# Designing a minibinder for a Gemmatimonadota acetyltransferase

A tryptophan projects from a strand of the target, ribosomal protein S18-alanine N-acetyltransferase from Gemmatimonadota. It shares the site with a second tryptophan, an arginine, several acidic residues and a tyrosine-bearing loop.

Target sequence: MAAAEGVAPATVRAMRPADLDAVMLIERRSFTAPWEESTFRGLMRRPSAALLVAEFEDELAGYSVMWFAADEGELGDIAVTPERRGTGVGRLLLRESIAVAVSRGTRALYLEVRETNEVARRLYATFGFAVVGVRKLYYTEPVEDAIVMKLALQDEVR

Starting minibinder, 66 residues: SDEEIEEELYEILKDMSDKEIIDFFEELNDEYERTGDEEIARAAKIVMRLFFRMAGINYRYFYVAR

In silico complex, binder last:
Amino acid sequence: MAAAEGVAPATVRAMRPADLDAVMLIERRSFTAPWEESTFRGLMRRPSAALLVAEFEDELAGYSVMWFAADEGELGDIAVTPERRGTGVGRLLLRESIAVAVSRGTRALYLEVRETNEVARRLYATFGFAVVGVRKLYYTEPVEDAIVMKLALQDEVR
Amino acid sequence: SDEEIEEELYEILKDMSDKEIIDFFEELNDEYERTGDEEIARAAKIVMRLFFRMAGINYRYFYVAR
Repeated sequence: MAAAEGVAPATVRAMRPADLDAVMLIERRSFTAPWEESTFRGLMRRPSAALLVAEFEDELAGYSVMWFAADEGELGDIAVTPERRGTGVGRLLLRESIAVAVSRGTRALYLEVRETNEVARRLYATFGFAVVGVRKLYYTEPVEDAIVMKLALQDEVR
Repeated sequence: SDEEIEEELYEILKDMSDKEIIDFFEELNDEYERTGDEEIARAAKIVMRLFFRMAGINYRYFYVAR
């Protein structure tokens, strides 16, 4: 219950429409086929989705996008601006994203990651994500397999 | 089977915009809420996973600070 203290000034909160310009800058720097701003706005309006931002020293440093169906969730996007890699922002975003999934009663959270993204795969593993599949030739430009990882969140023993 | 369902849904979704897919998902979600039909819940979960793959499939990167 005690508030997590920001020894470093990084914080995580829900994404707001005013964040979208900064989100789109990160999105366009991160992907060759970025989502449109309207896609983020469309998801933000849905109770079935959860979009978070990380702020560091009053600047947007990263964001995550989750969508939930029944008892499962998908962490569909998580990005940290290159200037903030190695500062713990990605770990913080992932921790808070998992907390949101837990609070919603989600039993499993899934993600896909490029096979070659060793940094992300190691981070996910430290949170308990386990490889459950490979989608062969999933990416088409360039061609690359995707690793599917799952985090079991079930704890109904209350 | 889940594999057959996924193939059928992919064929439906592959020509839809992001907005259209989100709307389709919400229709499935509304139907599940009304009926409790677990096959509809399964379809919604598959649409959710396909959405992220198709909407950002080509060059999505995850950047993580340590």

All structures and binding changes described here were predicted by computation, and none was observed experimentally. Each design was compared with its parent, the best design up to that point, and every substitution was made on the binder.

## 1. Arg60Ser

The Arg60Ser variant was predicted to be about as good a binder as the parent. In the binder's C-terminal loop, Arg60 had only grazed target Arg114, and after a shift in pose serine only grazed target Phe31. Neither seemed to contribute much, and the parent was kept.

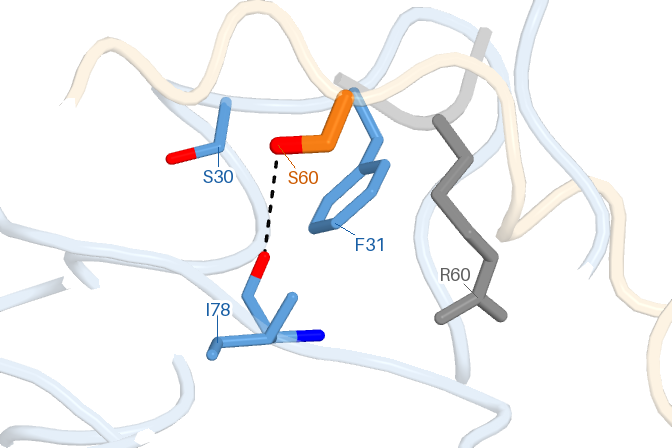
Arg60Ser with the old binder overlaid on the new pose, showing the old side chain in gray, the new in orange, and target Ser30, Phe31 and Ile78 in blue. Here and below, any dashes link polar atoms that lie close in one sampled model; the text goes by what most predictions agree on, which may be fewer bonds.

## 2. Phe25Tyr/Met48Arg/Arg53Ser

Modeling suggested that, upon Phe25Tyr/Met48Arg/Arg53Ser, the binder lost affinity. Phe25 in helix 2 had rested on target Trp67 and Ala69. In helix 3, Met48 had covered target Trp67, Phe68, Ala69, Gly73 and Glu74, and Arg53 had leaned on target Tyr138. The variant could not be placed reliably, leaving its contacts unknown. Burying a charge at position 48 was a plausible cost, although no substitution could be singled out. All were dropped.

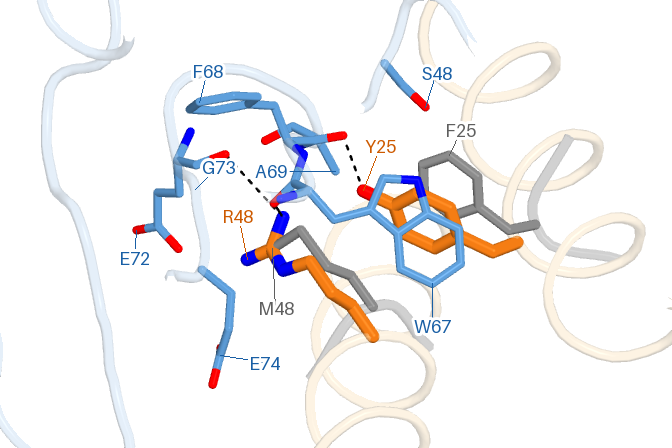
Met48Arg and Phe25Tyr with target residues including Trp67, Ala69 and Glu74.

## 3. Ile22Met/Ile57Gln

Predicted affinity after Ile22Met/Ile57Gln improved. Ile22 in helix 2 had touched target Leu43 and Trp67, and methionine added Gly42 and Arg46. Position 57 in helix 3 remained marginal, brushing target Glu141 instead of Tyr139. The reach of the flexible, unbranched methionine offered an explanation, but the substitutions were not separated. This design became the parent.

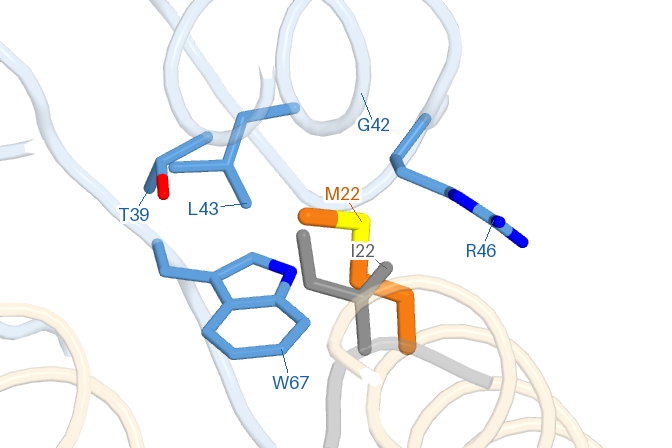
Ile22Met with target Thr39, Gly42, Leu43, Arg46 and Trp67.

## 4. Met22Trp/Phe62Leu

Met22Trp/Phe62Leu made computed binding weaker. Trp22 still met target Leu43, Arg46 and Trp67 but missed Gly42, while loop position 62 made only glancing contact before and after. The pose shifted, and binder Phe52 left target Val65 as binder Asn58 gained a hydrogen bond to the backbone of target Thr140. The rigid indole may have fitted less well than methionine. Neither substitution was kept.

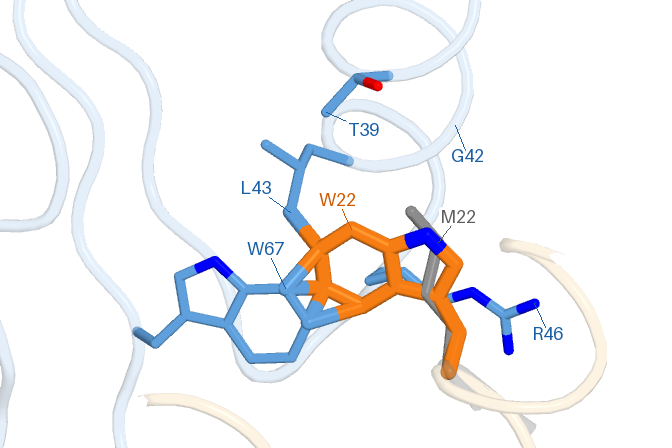
Met22Trp with target Thr39, Gly42, Leu43, Arg46 and Trp67.

## 5. Glu26Asp

With Glu26Asp, predicted binding went up relative to the parent. Glu26 in helix 2 had lain against target Arg46 and hydrogen-bonded to Ser48. In a shifted pose, aspartate formed a salt bridge with Arg46 instead. Since the charge was unchanged, the shorter side chain probably positioned its carboxylate better. Asp26 was carried forward.

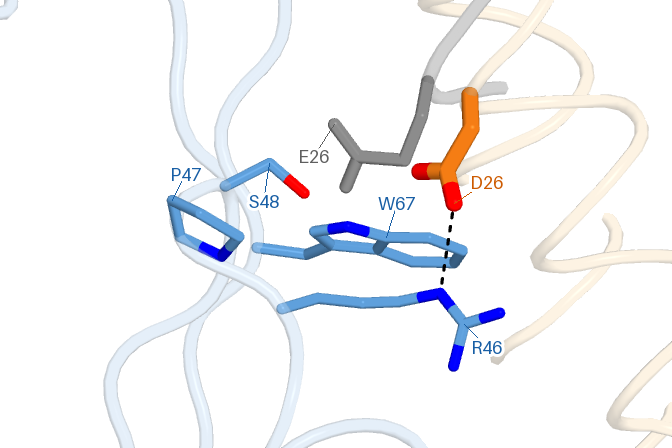
Glu26Asp with target Arg46, Pro47, Ser48 and Trp67.

## 6. Phe25Leu/Ala55Phe

The Phe25Leu/Ala55Phe variant was modeled as a worse binder than the parent. Leu25 retained target Trp67 but no longer reached Ala69. In helix 3, Ala55 had sat against target Trp35, which the larger phenylalanine scarcely met. Poorer packing at either position may have outweighed new hydrogen bonds from binder Asp26 and Asn29. The parent stayed.

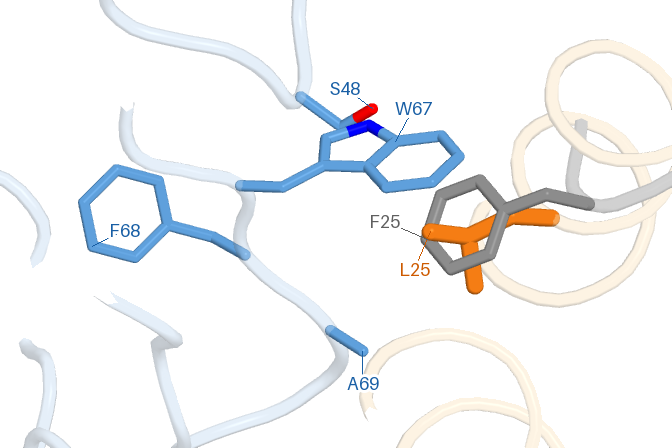
Phe25Leu with target Ser48, Trp67, Phe68 and Ala69.

## 7. Met22Ile/Gln57Glu

Modeling suggested that Met22Ile/Gln57Glu cost the binder a great deal of affinity. Met22 by now also reached target Thr39, a contact that isoleucine lost. Position 57 only skimmed the target near Thr140, whether neutral or charged. These small contact changes did not explain so large a loss, and the design was set aside.

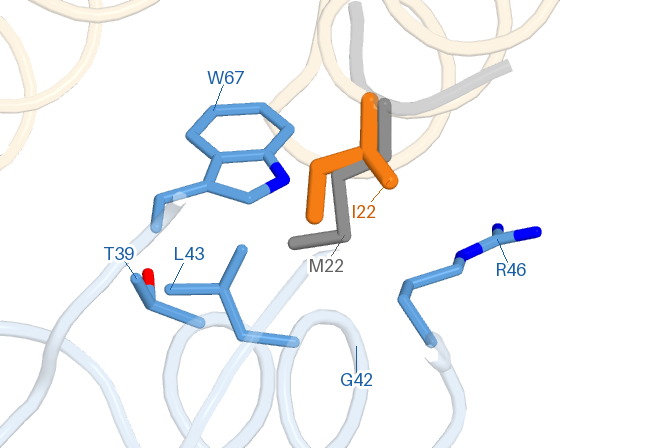
Met22Ile with target Thr39, Gly42, Leu43, Arg46 and Trp67.

## 8. Met48Arg

Computed affinity after Met48Arg was reduced. Arginine hydrogen-bonded to the backbone of target Trp67 and Glu72, but the pose shifted and methionine's packing against Phe68 and Ala69 disappeared. Even beside acidic residues, the new bonds apparently failed to repay the lost packing and the cost of stripping water from a charge. Met48 was retained.

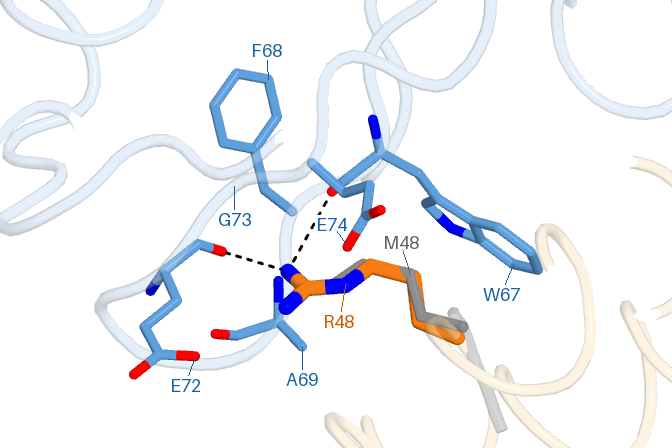
Met48Arg with target residues including Trp67, Phe68, Ala69 and Glu72.

## 9. Ala44Met/Ala55Leu

Ala44Met/Ala55Leu made predicted binding stronger. Both positions lay in helix 3. Met44 settled against target Ala69, which alanine had hardly reached, and Leu55 kept target Trp35 while adding Thr39. The pose shifted, and binder Arg60 gained a salt bridge with target Asp77. The larger aliphatic side chains probably filled spare room, though their separate shares were unknown. This design became the parent.

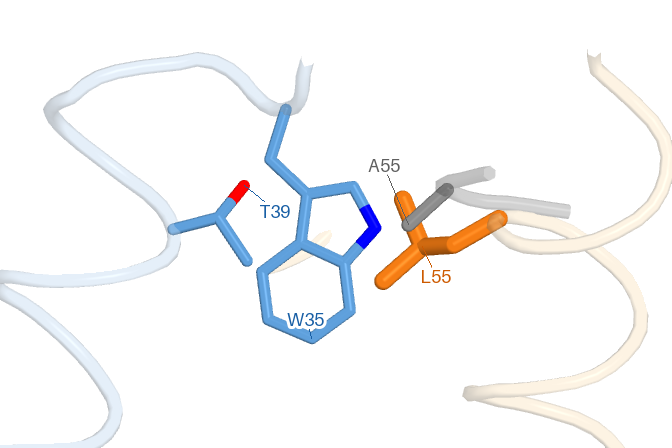
Ala55Leu with target Trp35 and Thr39.

## 10. Ala65Ser

With Ala65Ser, modeled binding stayed roughly level with the parent. Neither residue at this loop position held a lasting contact with the target, so the added hydroxyl presumably had no partner there. Ala65 stayed.

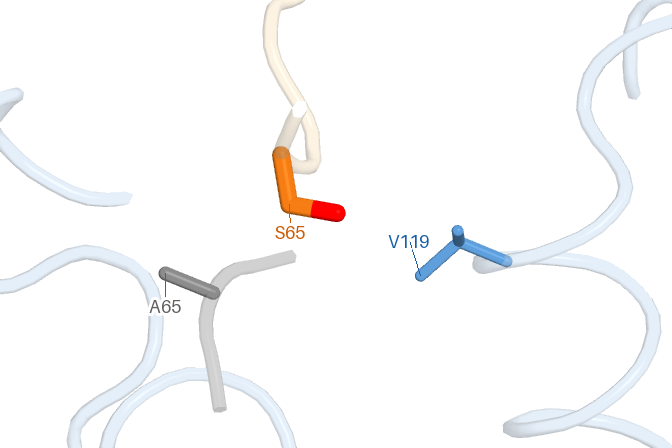
Ala65Ser with target Val119, the old binder overlaid on the new pose.

## 11. Tyr59Asn/Phe62Ala

The Tyr59Asn/Phe62Ala variant was predicted to bind about as well as the parent. Tyr59 had lain across target Thr32, Ala33, Thr140 and Glu141, whereas asparagine made only faint contact. Position 62 moved from target Ile78 to Phe31, and binder Arg60 lost its salt bridge. That so much could change without clear effect suggested that these loop contacts mattered little. The parent was kept.

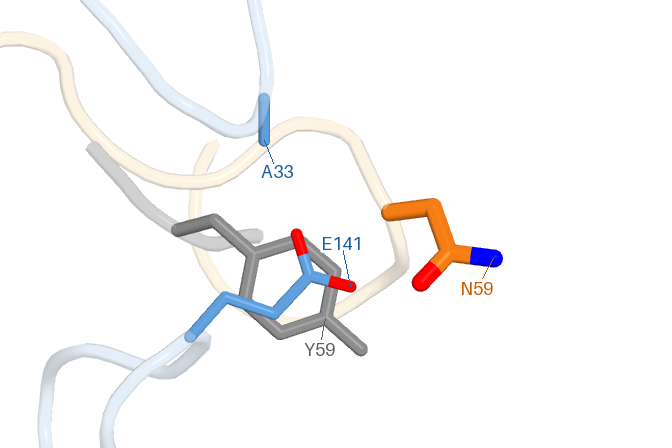
Tyr59Asn with target Ala33 and Glu141, the old binder overlaid on the new pose.

## 12. Lys19Phe/Phe52Trp/Tyr63Asn

Modeling suggested that, upon Lys19Phe/Phe52Trp/Tyr63Asn, the binder lost affinity. Phe52 in helix 3 had nestled among target Trp35, Trp67, Glu74 and Gly76. Tryptophan kept these, adding Leu43 and a hydrogen bond to Glu74. Position 19 in helix 2 went from grazing target Arg46 to lying on Ser38 and Gly42, while loop position 63 loosened from target Arg85.

Binder Met22, however, lost target Trp67, and binder Met48 lost target Gly73. The added bulk may have displaced these established contacts. None of the substitutions was kept.

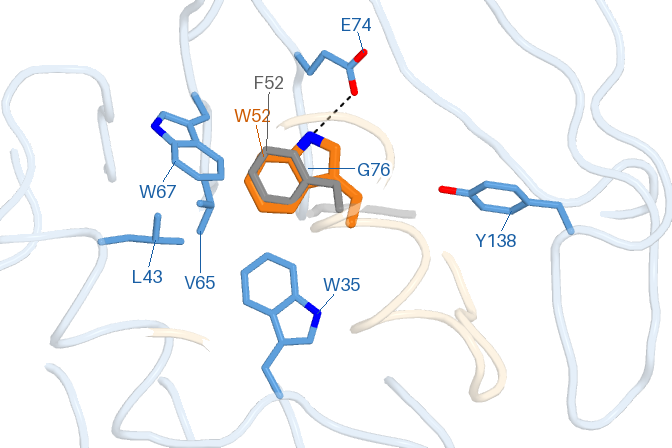
Phe52Trp with target residues including Trp35, Leu43, Trp67 and Glu74.

## 13. Tyr10Phe/Gly56Ala/Phe62Lys

Predicted affinity after Tyr10Phe/Gly56Ala/Phe62Lys improved. Ala56 in helix 3 pressed against target Tyr138 and Tyr139, which glycine had only brushed, and the backbone of binder Arg53 gained a hydrogen bond to Tyr138. Position 10 in helix 1 had no stable target contact either way, and position 62 traded packing on target Ile78 for a light touch on Phe31. Alanine may have filled a gap and steadied the helix, but its effect was not isolated. All three were carried forward.

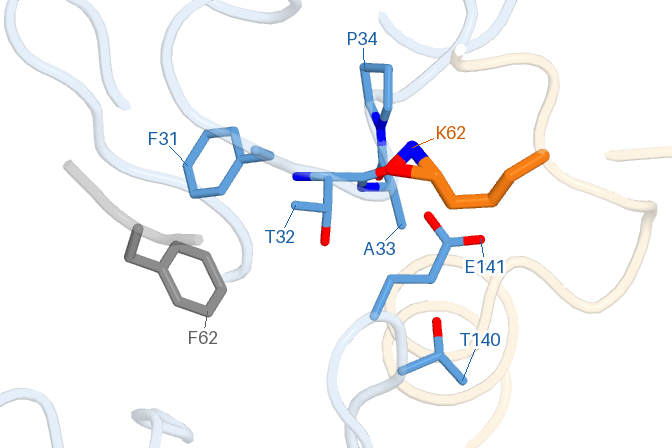
Phe62Lys with target residues including Phe31, Ala33 and Thr140, the old binder overlaid on the new pose.

## 14. Tyr32Gln/Phe51His

Tyr32Gln/Phe51His made modeled binding weaker. Tyr32 in helix 2 had rested on target Ala70, whereas glutamine found no regular partner. Phe51 in helix 3 had spanned target Thr39, Leu43 and Trp67, and the smaller, more polar histidine kept only Trp67. Lost nonpolar packing at one or both positions was the likely cause. The parent stayed.

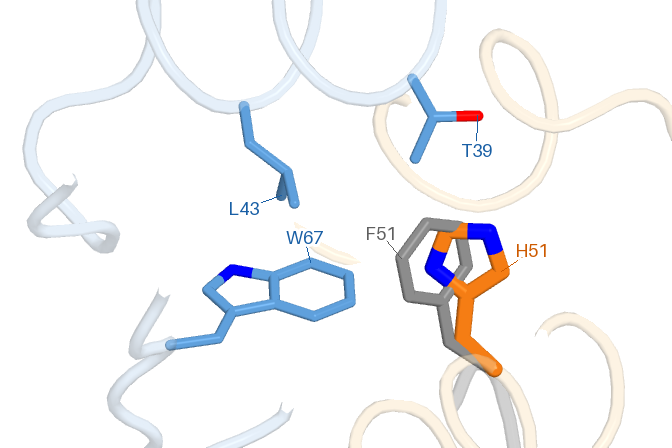
Phe51His with target Thr39, Leu43 and Trp67.

## 15. Gln57Asn/Lys62Thr

With Gln57Asn/Lys62Thr, computed binding was essentially flat. In this parent, Gln57 hydrogen-bonded to the backbone of target Leu137 and Tyr138. The shorter asparagine lost those bonds, and Thr62 gave up a faint contact with target Phe31. The bonds may have been worth little because water could replace them. The parent was retained.

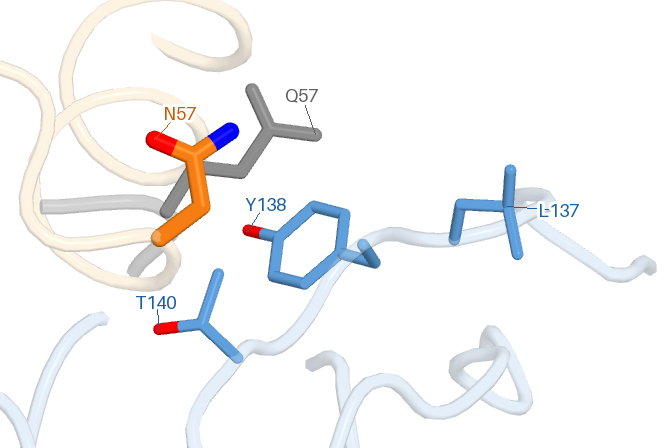
Gln57Asn with target Leu137, Tyr138 and Thr140.

## 16. Met22Ser/Asp23Pro/Ala56Glu

Modeling suggested that, upon Met22Ser/Asp23Pro/Ala56Glu, affinity fell sharply. Ser22 replaced methionine's broad packing with a hydrogen bond to target Arg46. Pro23 removed a salt bridge to that arginine and may have distorted helix 2. Glu56 stayed on target Tyr138 and Tyr139 and hydrogen-bonded to Trp35, but placed a charge among aromatic rings. The pose shifted, and binder Asp18 and Phe51 lost their packing on target Thr39. Any of the substitutions could have contributed, and all were dropped.

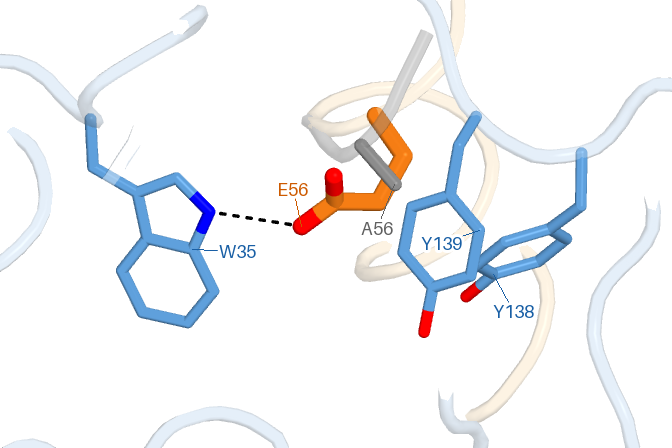
Ala56Glu with target Trp35, Tyr138 and Tyr139.

## The final design and what the target favored

Design 13 was the best overall, with a confidently modeled interface and far better predicted binding than the start. It carried Tyr10Phe/Ile22Met/Glu26Asp/Ala44Met/Ala55Leu/Gly56Ala/Ile57Gln/Phe62Lys.

Final sequence: SDEEIEEELFEILKDMSDKEIMDFFDELNDEYERTGDEEIARAMKIVMRLFFRMLAQNYRYKYVAR

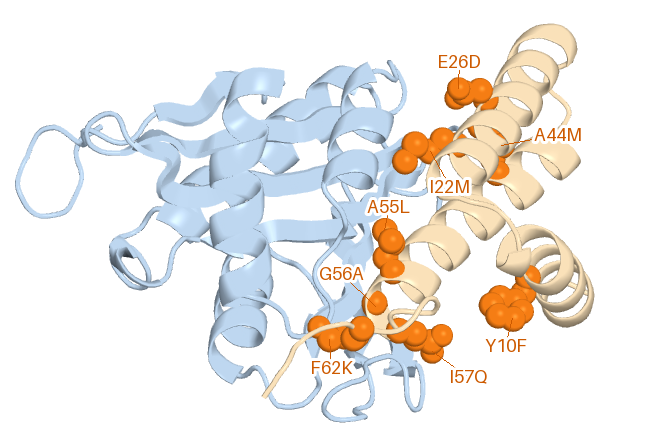
The final complex, with the target in pale blue, the binder in pale orange and side chains that differ from the start as orange spheres.

The predictions favored a nonpolar face on helices 2 and 3. Flexible Met22 and Met48 and aromatic Phe25, Phe51 and Phe52 gathered around target Trp67. Binder Met44 extended this face to target Ala69, Leu55 to target Trp35, and the small Ala56 to target Tyr138 and Tyr139. Complementary charges accompanied it, with binder Asp23 and Asp26 pairing with target Arg46, and binder Lys45 with target Asp71 and Glu72. The C-terminal loop tolerated several substitutions.

Single substitutions gave the clearest predicted preferences: aspartate over glutamate at position 26, and methionine over arginine at 48. Combined substitutions argued, less directly, against tryptophan at 22 or 52, phenylalanine at 55, proline at 23, and smaller or more polar residues within the nonpolar face, even when new hydrogen bonds came with them.